# Fitting a nanobody to a cupredoxin-like domain

A surface made mostly of beta strands poses a mixed chemical problem. Backbone groups need hydrogen-bond partners, nonpolar side chains need cover from water, and acidic side chains must be either paired or left wet, all within a small area. Here that surface belongs to a bacterial EfeO-type cupredoxin-like domain-containing protein, and the binder is a nanobody. All structures and outcomes are computed rather than measured, with binding changes reflecting how a structure prediction model rates each variant's interface.

Target sequence: MVAVEAKGGTTTDKEPFPTATLPEGKGYELEAPNAEGRWEVSTYRWDPNQIIVNQGDEVTLEILGVNGAEHPSVIDGYDISFSVKRGQLTTVAFTADKAGVFELRCGTHQPSMVGELIVLAVS

Starting nanobody: QVQLQESGGGLVQAGGSLRLSCATSTHIDSNYIMAWFRQAPGKEREFVAVLFFRNGRTDYANSVKNRFTISRDNAKNTVYLQMNSLKPEDTAVYYCAAFERDSGTTVGYIEPNWGQGTQVTVSS

Computed backbone of the complex, before any changes:
Amino acid sequence: MVAVEAKGGTTTDKEPFPTATLPEGKGYELEAPNAEGRWEVSTYRWDPNQIIVNQGDEVTLEILGVNGAEHPSVIDGYDISFSVKRGQLTTVAFTADKAGVFELRCGTHQPSMVGELIVLAVS
Amino acid sequence: QVQLQESGGGLVQAGGSLRLSCATSTHIDSNYIMAWFRQAPGKEREFVAVLFFRNGRTDYANSVKNRFTISRDNAKNTVYLQMNSLKPEDTAVYYCAAFERDSGTTVGYIEPNWGQGTQVTVSS
Repeated sequence: MVAVEAKGGTTTDKEPFPTATLPEGKGYELEAPNAEGRWEVSTYRWDPNQIIVNQGDEVTLEILGVNGAEHPSVIDGYDISFSVKRGQLTTVAFTADKAGVFELRCGTHQPSMVGELIVLAVS
Repeated sequence: QVQLQESGGGLVQAGGSLRLSCATSTHIDSNYIMAWFRQAPGKEREFVAVLFFRNGRTDYANSVKNRFTISRDNAKNTVYLQMNSLKPEDTAVYYCAAFERDSGTTVGYIEPNWGQGTQVTVSS
């Protein structure tokens, strides 16, 4: 998985610059039009942003930091804290012993940079 | 510790193609993630492409997506970067990077082993 900033842009003659307020917090950015009418949008995210495993699986996440200097992060509900830094590989190993849906969160880029650990119950 | 040697750089016209090679000193197995980074003069080293050996997943920087392809030849202990539709903005020193997974830790932080780099120059 990678920690990235996804970016896109267009011009005001093709699509008007949005006037709506961004969600409260960080991780979404909207850059106003330049002199040529170009404006940009970006978001920080995990890619993939959903991890699906079975209860009891031995999980190893391998996370390459691509964008952002540092992402202090947690897997909520599993009491795991880690950091992802640009150019560094972070590995997180655990047993998925609790079924449910748990957040993989960057503390700096909330609300945009929230992924999901989905642990399927087994019979 | 794996040793890395890049090759295949050079001068090419815009729109042209190059294939970079990264020869590794040992066999690279599922414990490795291999990547290409690049650094233009006066800029920070930036991510280009990554190959996760465990599952074969690849990812690319947006600026090179659909133009560059990372691949491997395990028999030759070599990772490649195929660069097509080259632009002057692709001019940089290209570095191969190897991340060896550290087994046995709950949380691990792995710095890459870097190659020496190969210059790619794209003329307009």

Numbering is sequential along each chain and follows no antibody scheme. Each round makes replacements in the template, the best design so far. Initially, the nanobody's CDR3 loop pairs like a strand with target L89, T91 and A93, CDR2 faces target D47 and E62, and framework F37 and F47 rest against target G87, L64 and V66.

## CDR3 and the neighboring CDR1

Problem: Binder Y109 lies against target S83, Q88 and T90 and hydrogen-bonds to the S83 backbone. What does Y109V do?

Solution: It is strongly disfavored by the calculation, and no reliable pose emerges. Valine lacks both the reach and the hydroxyl of tyrosine, so it probably cannot keep these contacts.

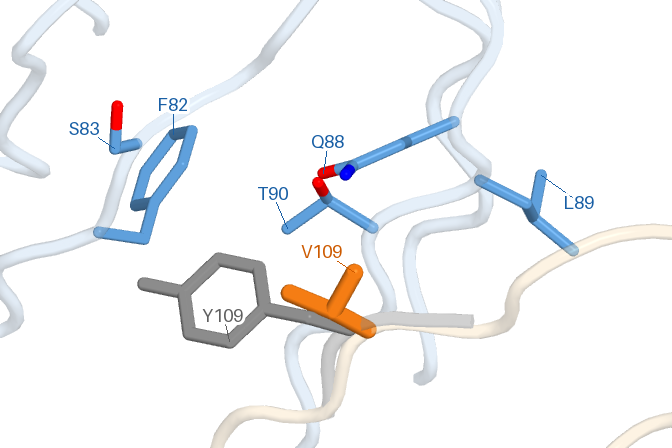
Y109V near target S83, Q88 and T90, with the old side chain gray, the new one orange and target residues blue. In every panel, a dashed line is a polar contact in that particular model; the discussion ignores those that don't recur across predictions.

Problem: Binder I110 pairs its backbone with target L89 and also packs against it. How does I110W fare?

Solution: It scores far below the template, leaving the binding mode uncertain. The bulky indole may not fit while the backbones stay close enough to pair.

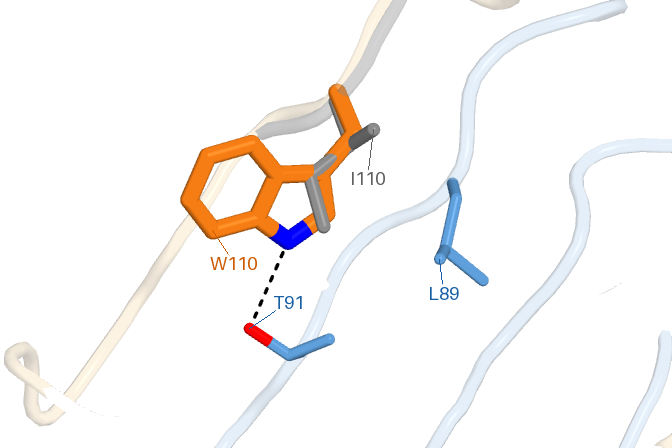
I110W beside target L89 and T91.

Problem: Binder T106 pairs its backbone with target A93, while Y109 covers target S83, Q88 and T90. What follows from T106E with Y109K?

Solution: The pair is predicted to be very damaging, and the model cannot place the nanobody with confidence. Losing the tyrosine could suffice, judging from Y109V, so the effect of T106E is unknown.

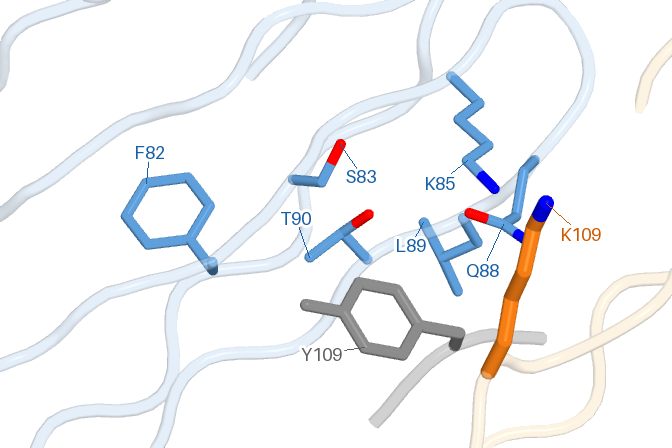
Y109K near target S83, K85, Q88 and T90.

Problem: Binder F99 contacts target L64, G87, Q88 and L89. What is expected of F99N?

Solution: The calculation disfavors it heavily and gives no dependable complex. A small polar amide is probably a poor substitute for a nonpolar ring against two leucines.

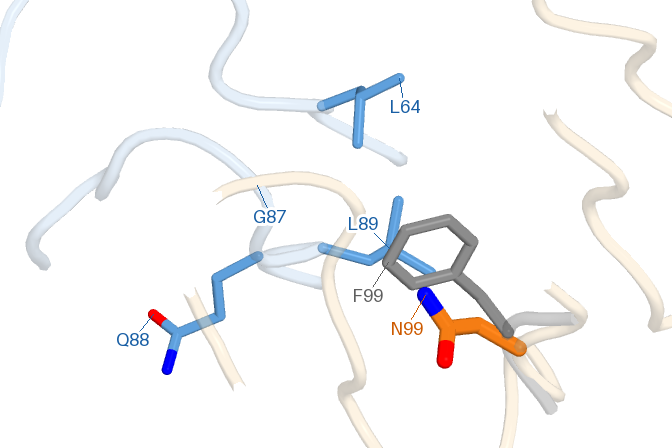
F99N facing target L64, G87, Q88 and L89.

Problem: Binder I33 in CDR1 touches target E62 and L89, and T106 bonds to the backbone of target A93. How do I33K and T106H perform together?

Solution: They score far below the template, without a trustworthy pose. Lysine could in principle pair with E62, but would also bring charge beside nonpolar L89. Either replacement might be responsible.

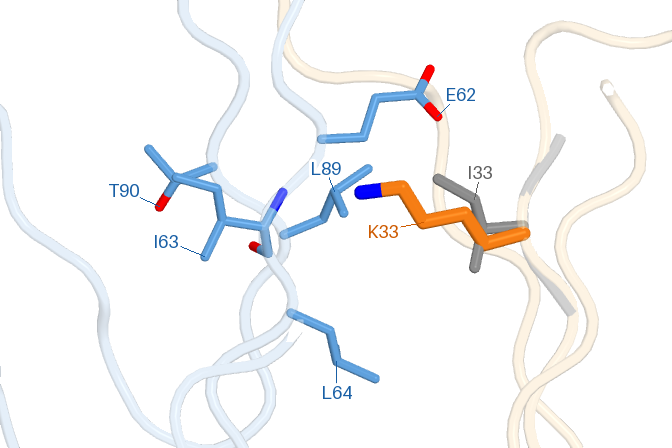
I33K near target E62, L64 and L89.

Problem: Binder V107 rests against target F82. What happens with V107G?

Solution: A large loss in binding is predicted, and the docking becomes uncertain. Glycine removes the nonpolar contact and probably loosens the strand, whose extended shape suits a branched residue like valine.

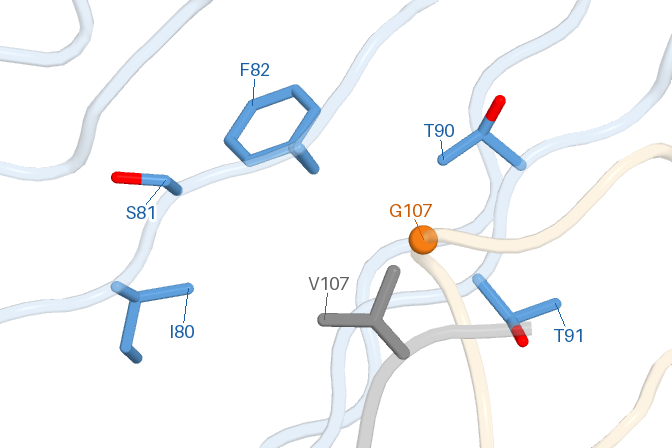
V107G beside target I80, S81 and F82.

## The acidic patches and nearby CDR3

Problem: Binder R57 forms a salt bridge with target D47 and lies against P48. Where does R57Y stand?

Solution: It scores far below the template and yields no convincing arrangement. Tyrosine could plausibly cover a proline, but cannot offset the aspartate's charge, which suggests that this salt bridge matters.

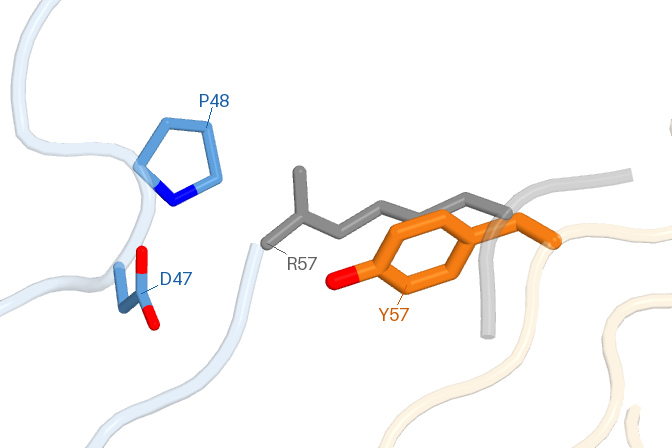
R57Y near target D47 and P48.

Problem: Binder R54 forms a salt bridge with target E62, as does binder R101. What does R54S do?

Solution: It is favored by the calculation and becomes the template. S54 hydrogen-bonds to E62, and R101 now also packs against that glutamate. Two arginines may have crowded one carboxylate, whereas serine supplies a compact, neutral partner.

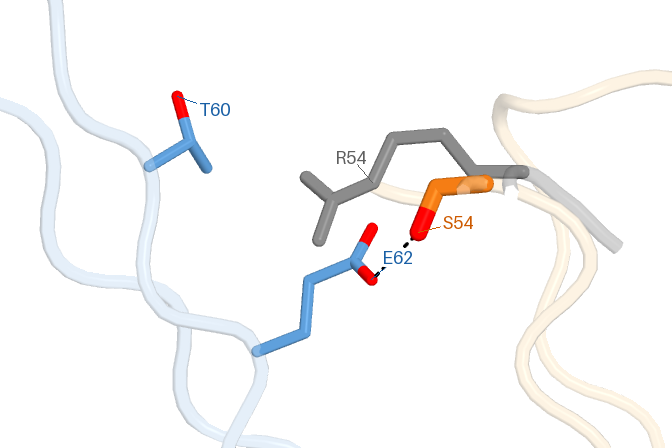
R54S beside target T60 and E62.

Problem: Binder F99 covers target L64 and L89, and Y109 reaches the backbone of target S83. How does F99I with Y109F compare?

Solution: The combination is predicted to be highly damaging, with no reliable pose. Both positions stay hydrophobic, but one loses its flat ring and the other its hydroxyl. This round cannot separate the effects.

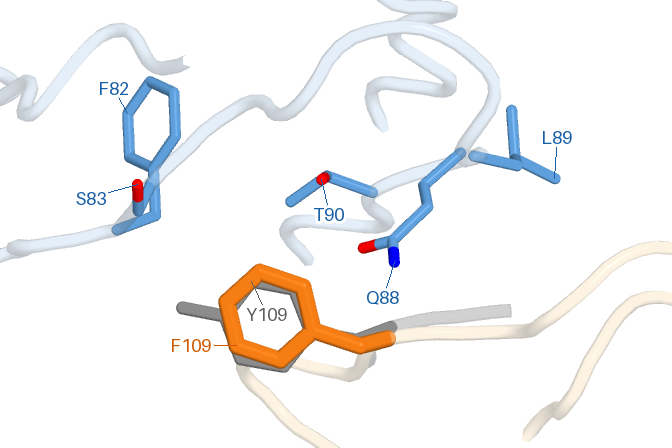
Y109F near target S83, Q88 and T90.

Problem: Binder D59 touches target V2 and sits near the like charge of target D47. Binder G108 hydrogen-bonds through its backbone to both the backbone and side chain of target T91. What comes of D59S with G108A?

Solution: The pair scores above the template and is carried forward. S59 still touches V2, while A108 keeps only the backbone pairing with T91. Serine may relieve repulsion from D47, and alanine may steady the strand, but neither can be credited alone.

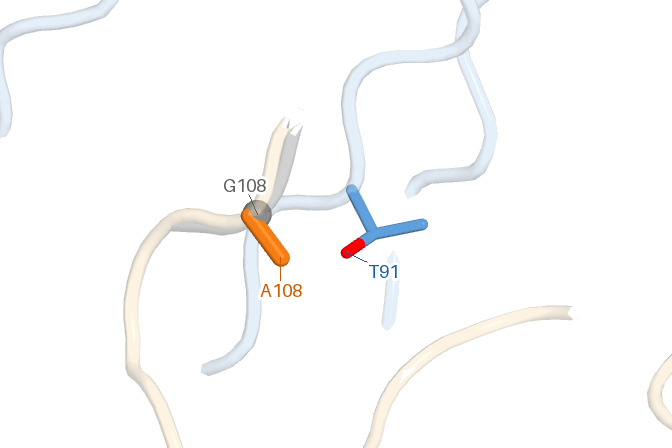
G108A beside target T91.

Problem: Binder F99 still sits against target L64 and the stretch from G87 to L89. What is the effect of F99H?

Solution: It is strongly disfavored, and the model settles on no clear complex. Histidine is aromatic, but smaller and more polar. Together with F99N, this suggests that the leucines call for a broad nonpolar face.

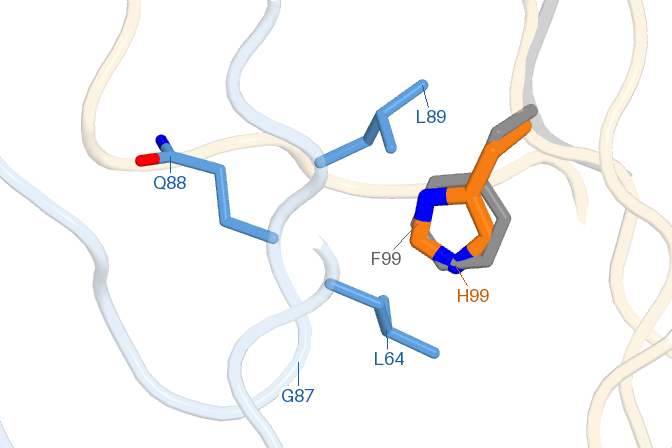
F99H facing target L64, G87, Q88 and L89.

Problem: Binder R101 packs against target E62 and T91 and forms a salt bridge with E62. How does R101V fare?

Solution: It is predicted to be advantageous and becomes the template. V101 packs against E62 without the salt bridge. Binder D102 gains a backbone hydrogen bond to target T91, and binder S103 and T106 now touch target T60 and I80 respectively, although F99 loses contact with target G87. The shorter side chain probably lets CDR3 settle closer.

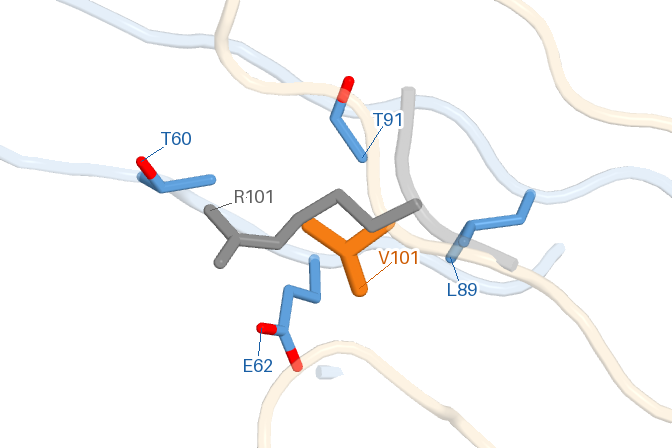
R101V among target T60, E62, L89 and T91.

## CDR3 along the target strand

Problem: Binder Y109 retains its hydrogen bond to the target S83 backbone and its packing on S83, Q88 and T90. What does Y109F do by itself?

Solution: It scores far below the template. F109 only grazes target S83, Q88, L89 and T90. Binder E111 gains packing on Q88, but the recently gained contacts of D102, S103 and T106 disappear. The hydroxyl apparently anchors the ring and, through it, the loop. Its loss could also explain the earlier result with F99I.

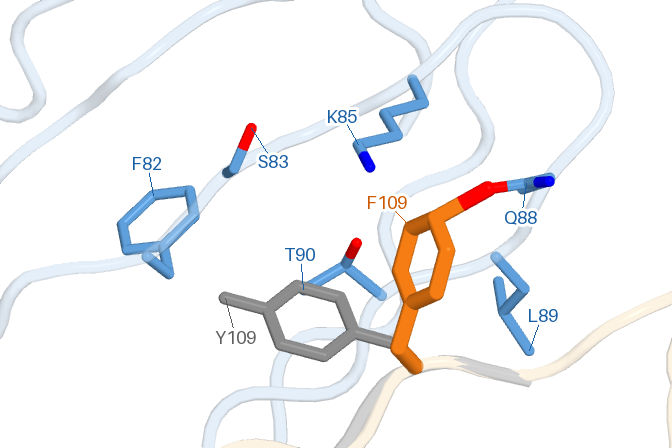
Y109F near target S83, Q88, L89 and T90.

Problem: Binder I110 pairs with the backbone of target L89 and now packs against both L89 and T91. What follows from I110G?

Solution: The calculation disfavors it sharply and leaves the pose unresolved. Glycine can still make backbone bonds, so lost packing and added flexibility are the likely causes. With I110W, this points to a narrow range of suitable sizes.

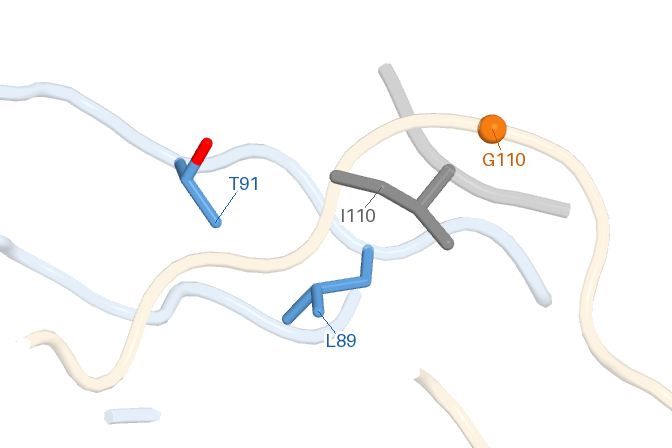
I110G beside target L89 and T91.

Problem: Binder T105 makes only glancing contact with target A93. How does T105G compare?

Solution: It is predicted to be very damaging, and no credible pose results. The contacts do not explain this, though threonine may help hold the loop's shape.

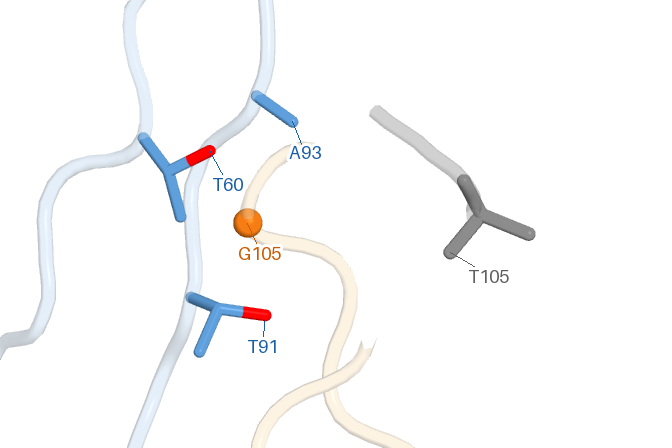
T105G near target T60, T91 and A93.

Problem: Binder I110 covers target L89 and T91, while P112 just brushes target G87. What happens with I110V and P112K?

Solution: Together they score far below the template, with the nanobody's placement in doubt. Valine trims the packing surface, and removing proline may relax the base of CDR3. Either or both could matter.

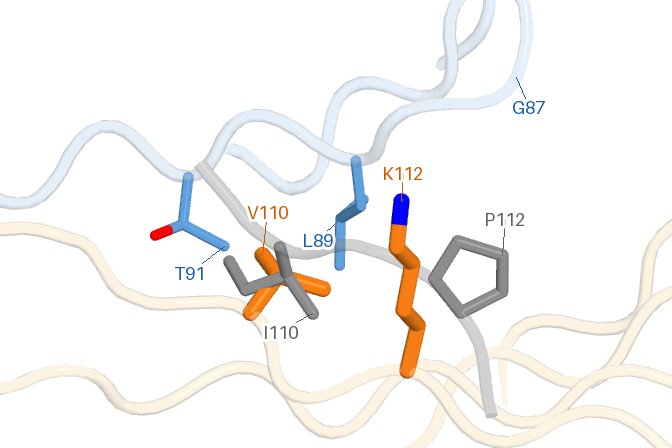
I110V and P112K near target G87, L89 and T91.

## CDR2 and CDR1 beside target E62

Problem: Binder F52 lies against target M1, V2 and E62. What is expected of F52Y?

Solution: It is disfavored by the calculation, though more moderately. Y52 hydrogen-bonds to the M1 backbone and still touches E62, but no longer packs on M1 or V2. Binder R57 loses contact with target P48, V101 with target E62, and framework N62 loses its hydrogen bond to the target E5 backbone. Accommodating the hydroxyl seems to shift the surrounding interface at a net cost.

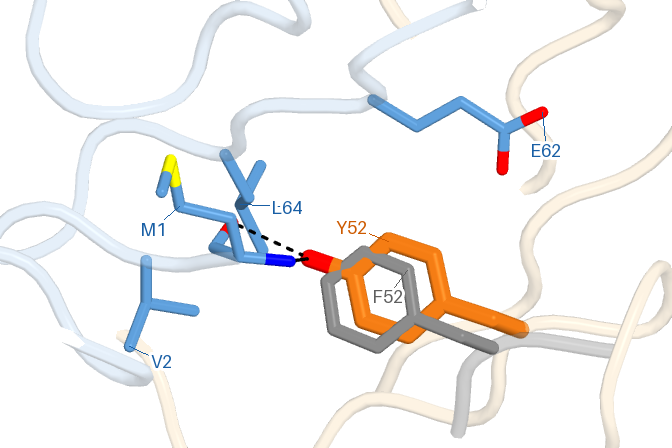
F52Y among target M1, V2, E62 and L64.

Problem: Binder I33 still touches target E62 and L89. What does I33L do?

Solution: It is predicted to be tolerated, scoring about level with the template, which is retained. L33 keeps the L89 contact but not the one with E62, and the bond from binder N62 to target E5 is lost. Nonpolar cover for L89 may matter more here than exact branching.

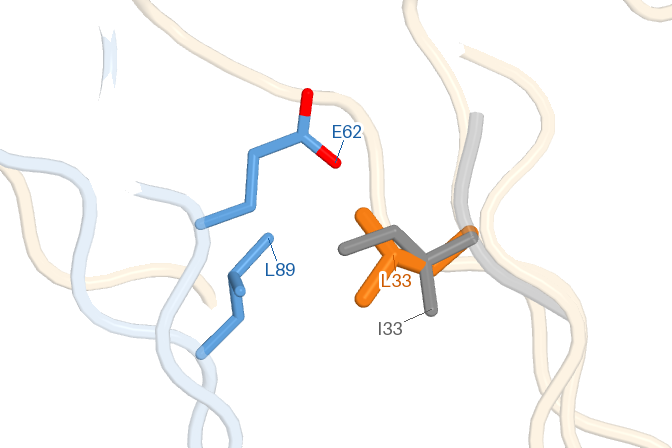
I33L beside target E62 and L89.

## The resulting interface

The best design carries R54S, D59S, R101V and G108A. It scores far above the starting nanobody, and its interface is predicted with confidence.

Final nanobody: QVQLQESGGGLVQAGGSLRLSCATSTHIDSNYIMAWFRQAPGKEREFVAVLFFSNGRTSYANSVKNRFTISRDNAKNTVYLQMNSLKPEDTAVYYCAAFEVDSGTTVAYIEPNWGQGTQVTVSS

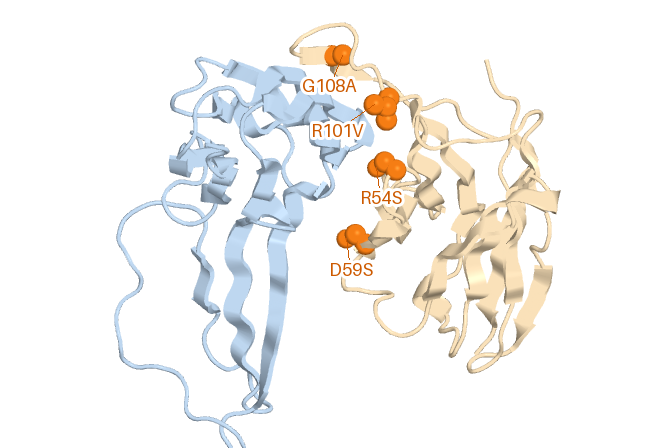
The whole final complex, with the target pale blue, the binder pale orange and side chains that differ from the start as orange spheres.

The predictions favor a CDR3 that pairs its backbone with target L89, T91 and A93 and supports that pairing with closely fitted side chains. These are binder F99, a nonpolar ring against target L64 and L89; V107, a branched group on target F82; Y109, with its hydroxyl at the target S83 backbone; and I110, a medium-sized aliphatic group over target L89 and T91. Binder position 33 accepts isoleucine or leucine, while 52 does better with phenylalanine than tyrosine.

The two acidic sites differ. At target D47, the calculation favors keeping binder R57, and serine at 59 with alanine at 108 is favored as a pair. Around target E62, it prefers compact, neutral S54 and V101 to arginines, despite the lost salt bridges.

The changes to avoid, according to these predictions, are polar residues at binder 99, loss of the hydroxyl at 109, a much larger side chain at 110, removal of the charge at 57, and glycine at 105, 107 or 110.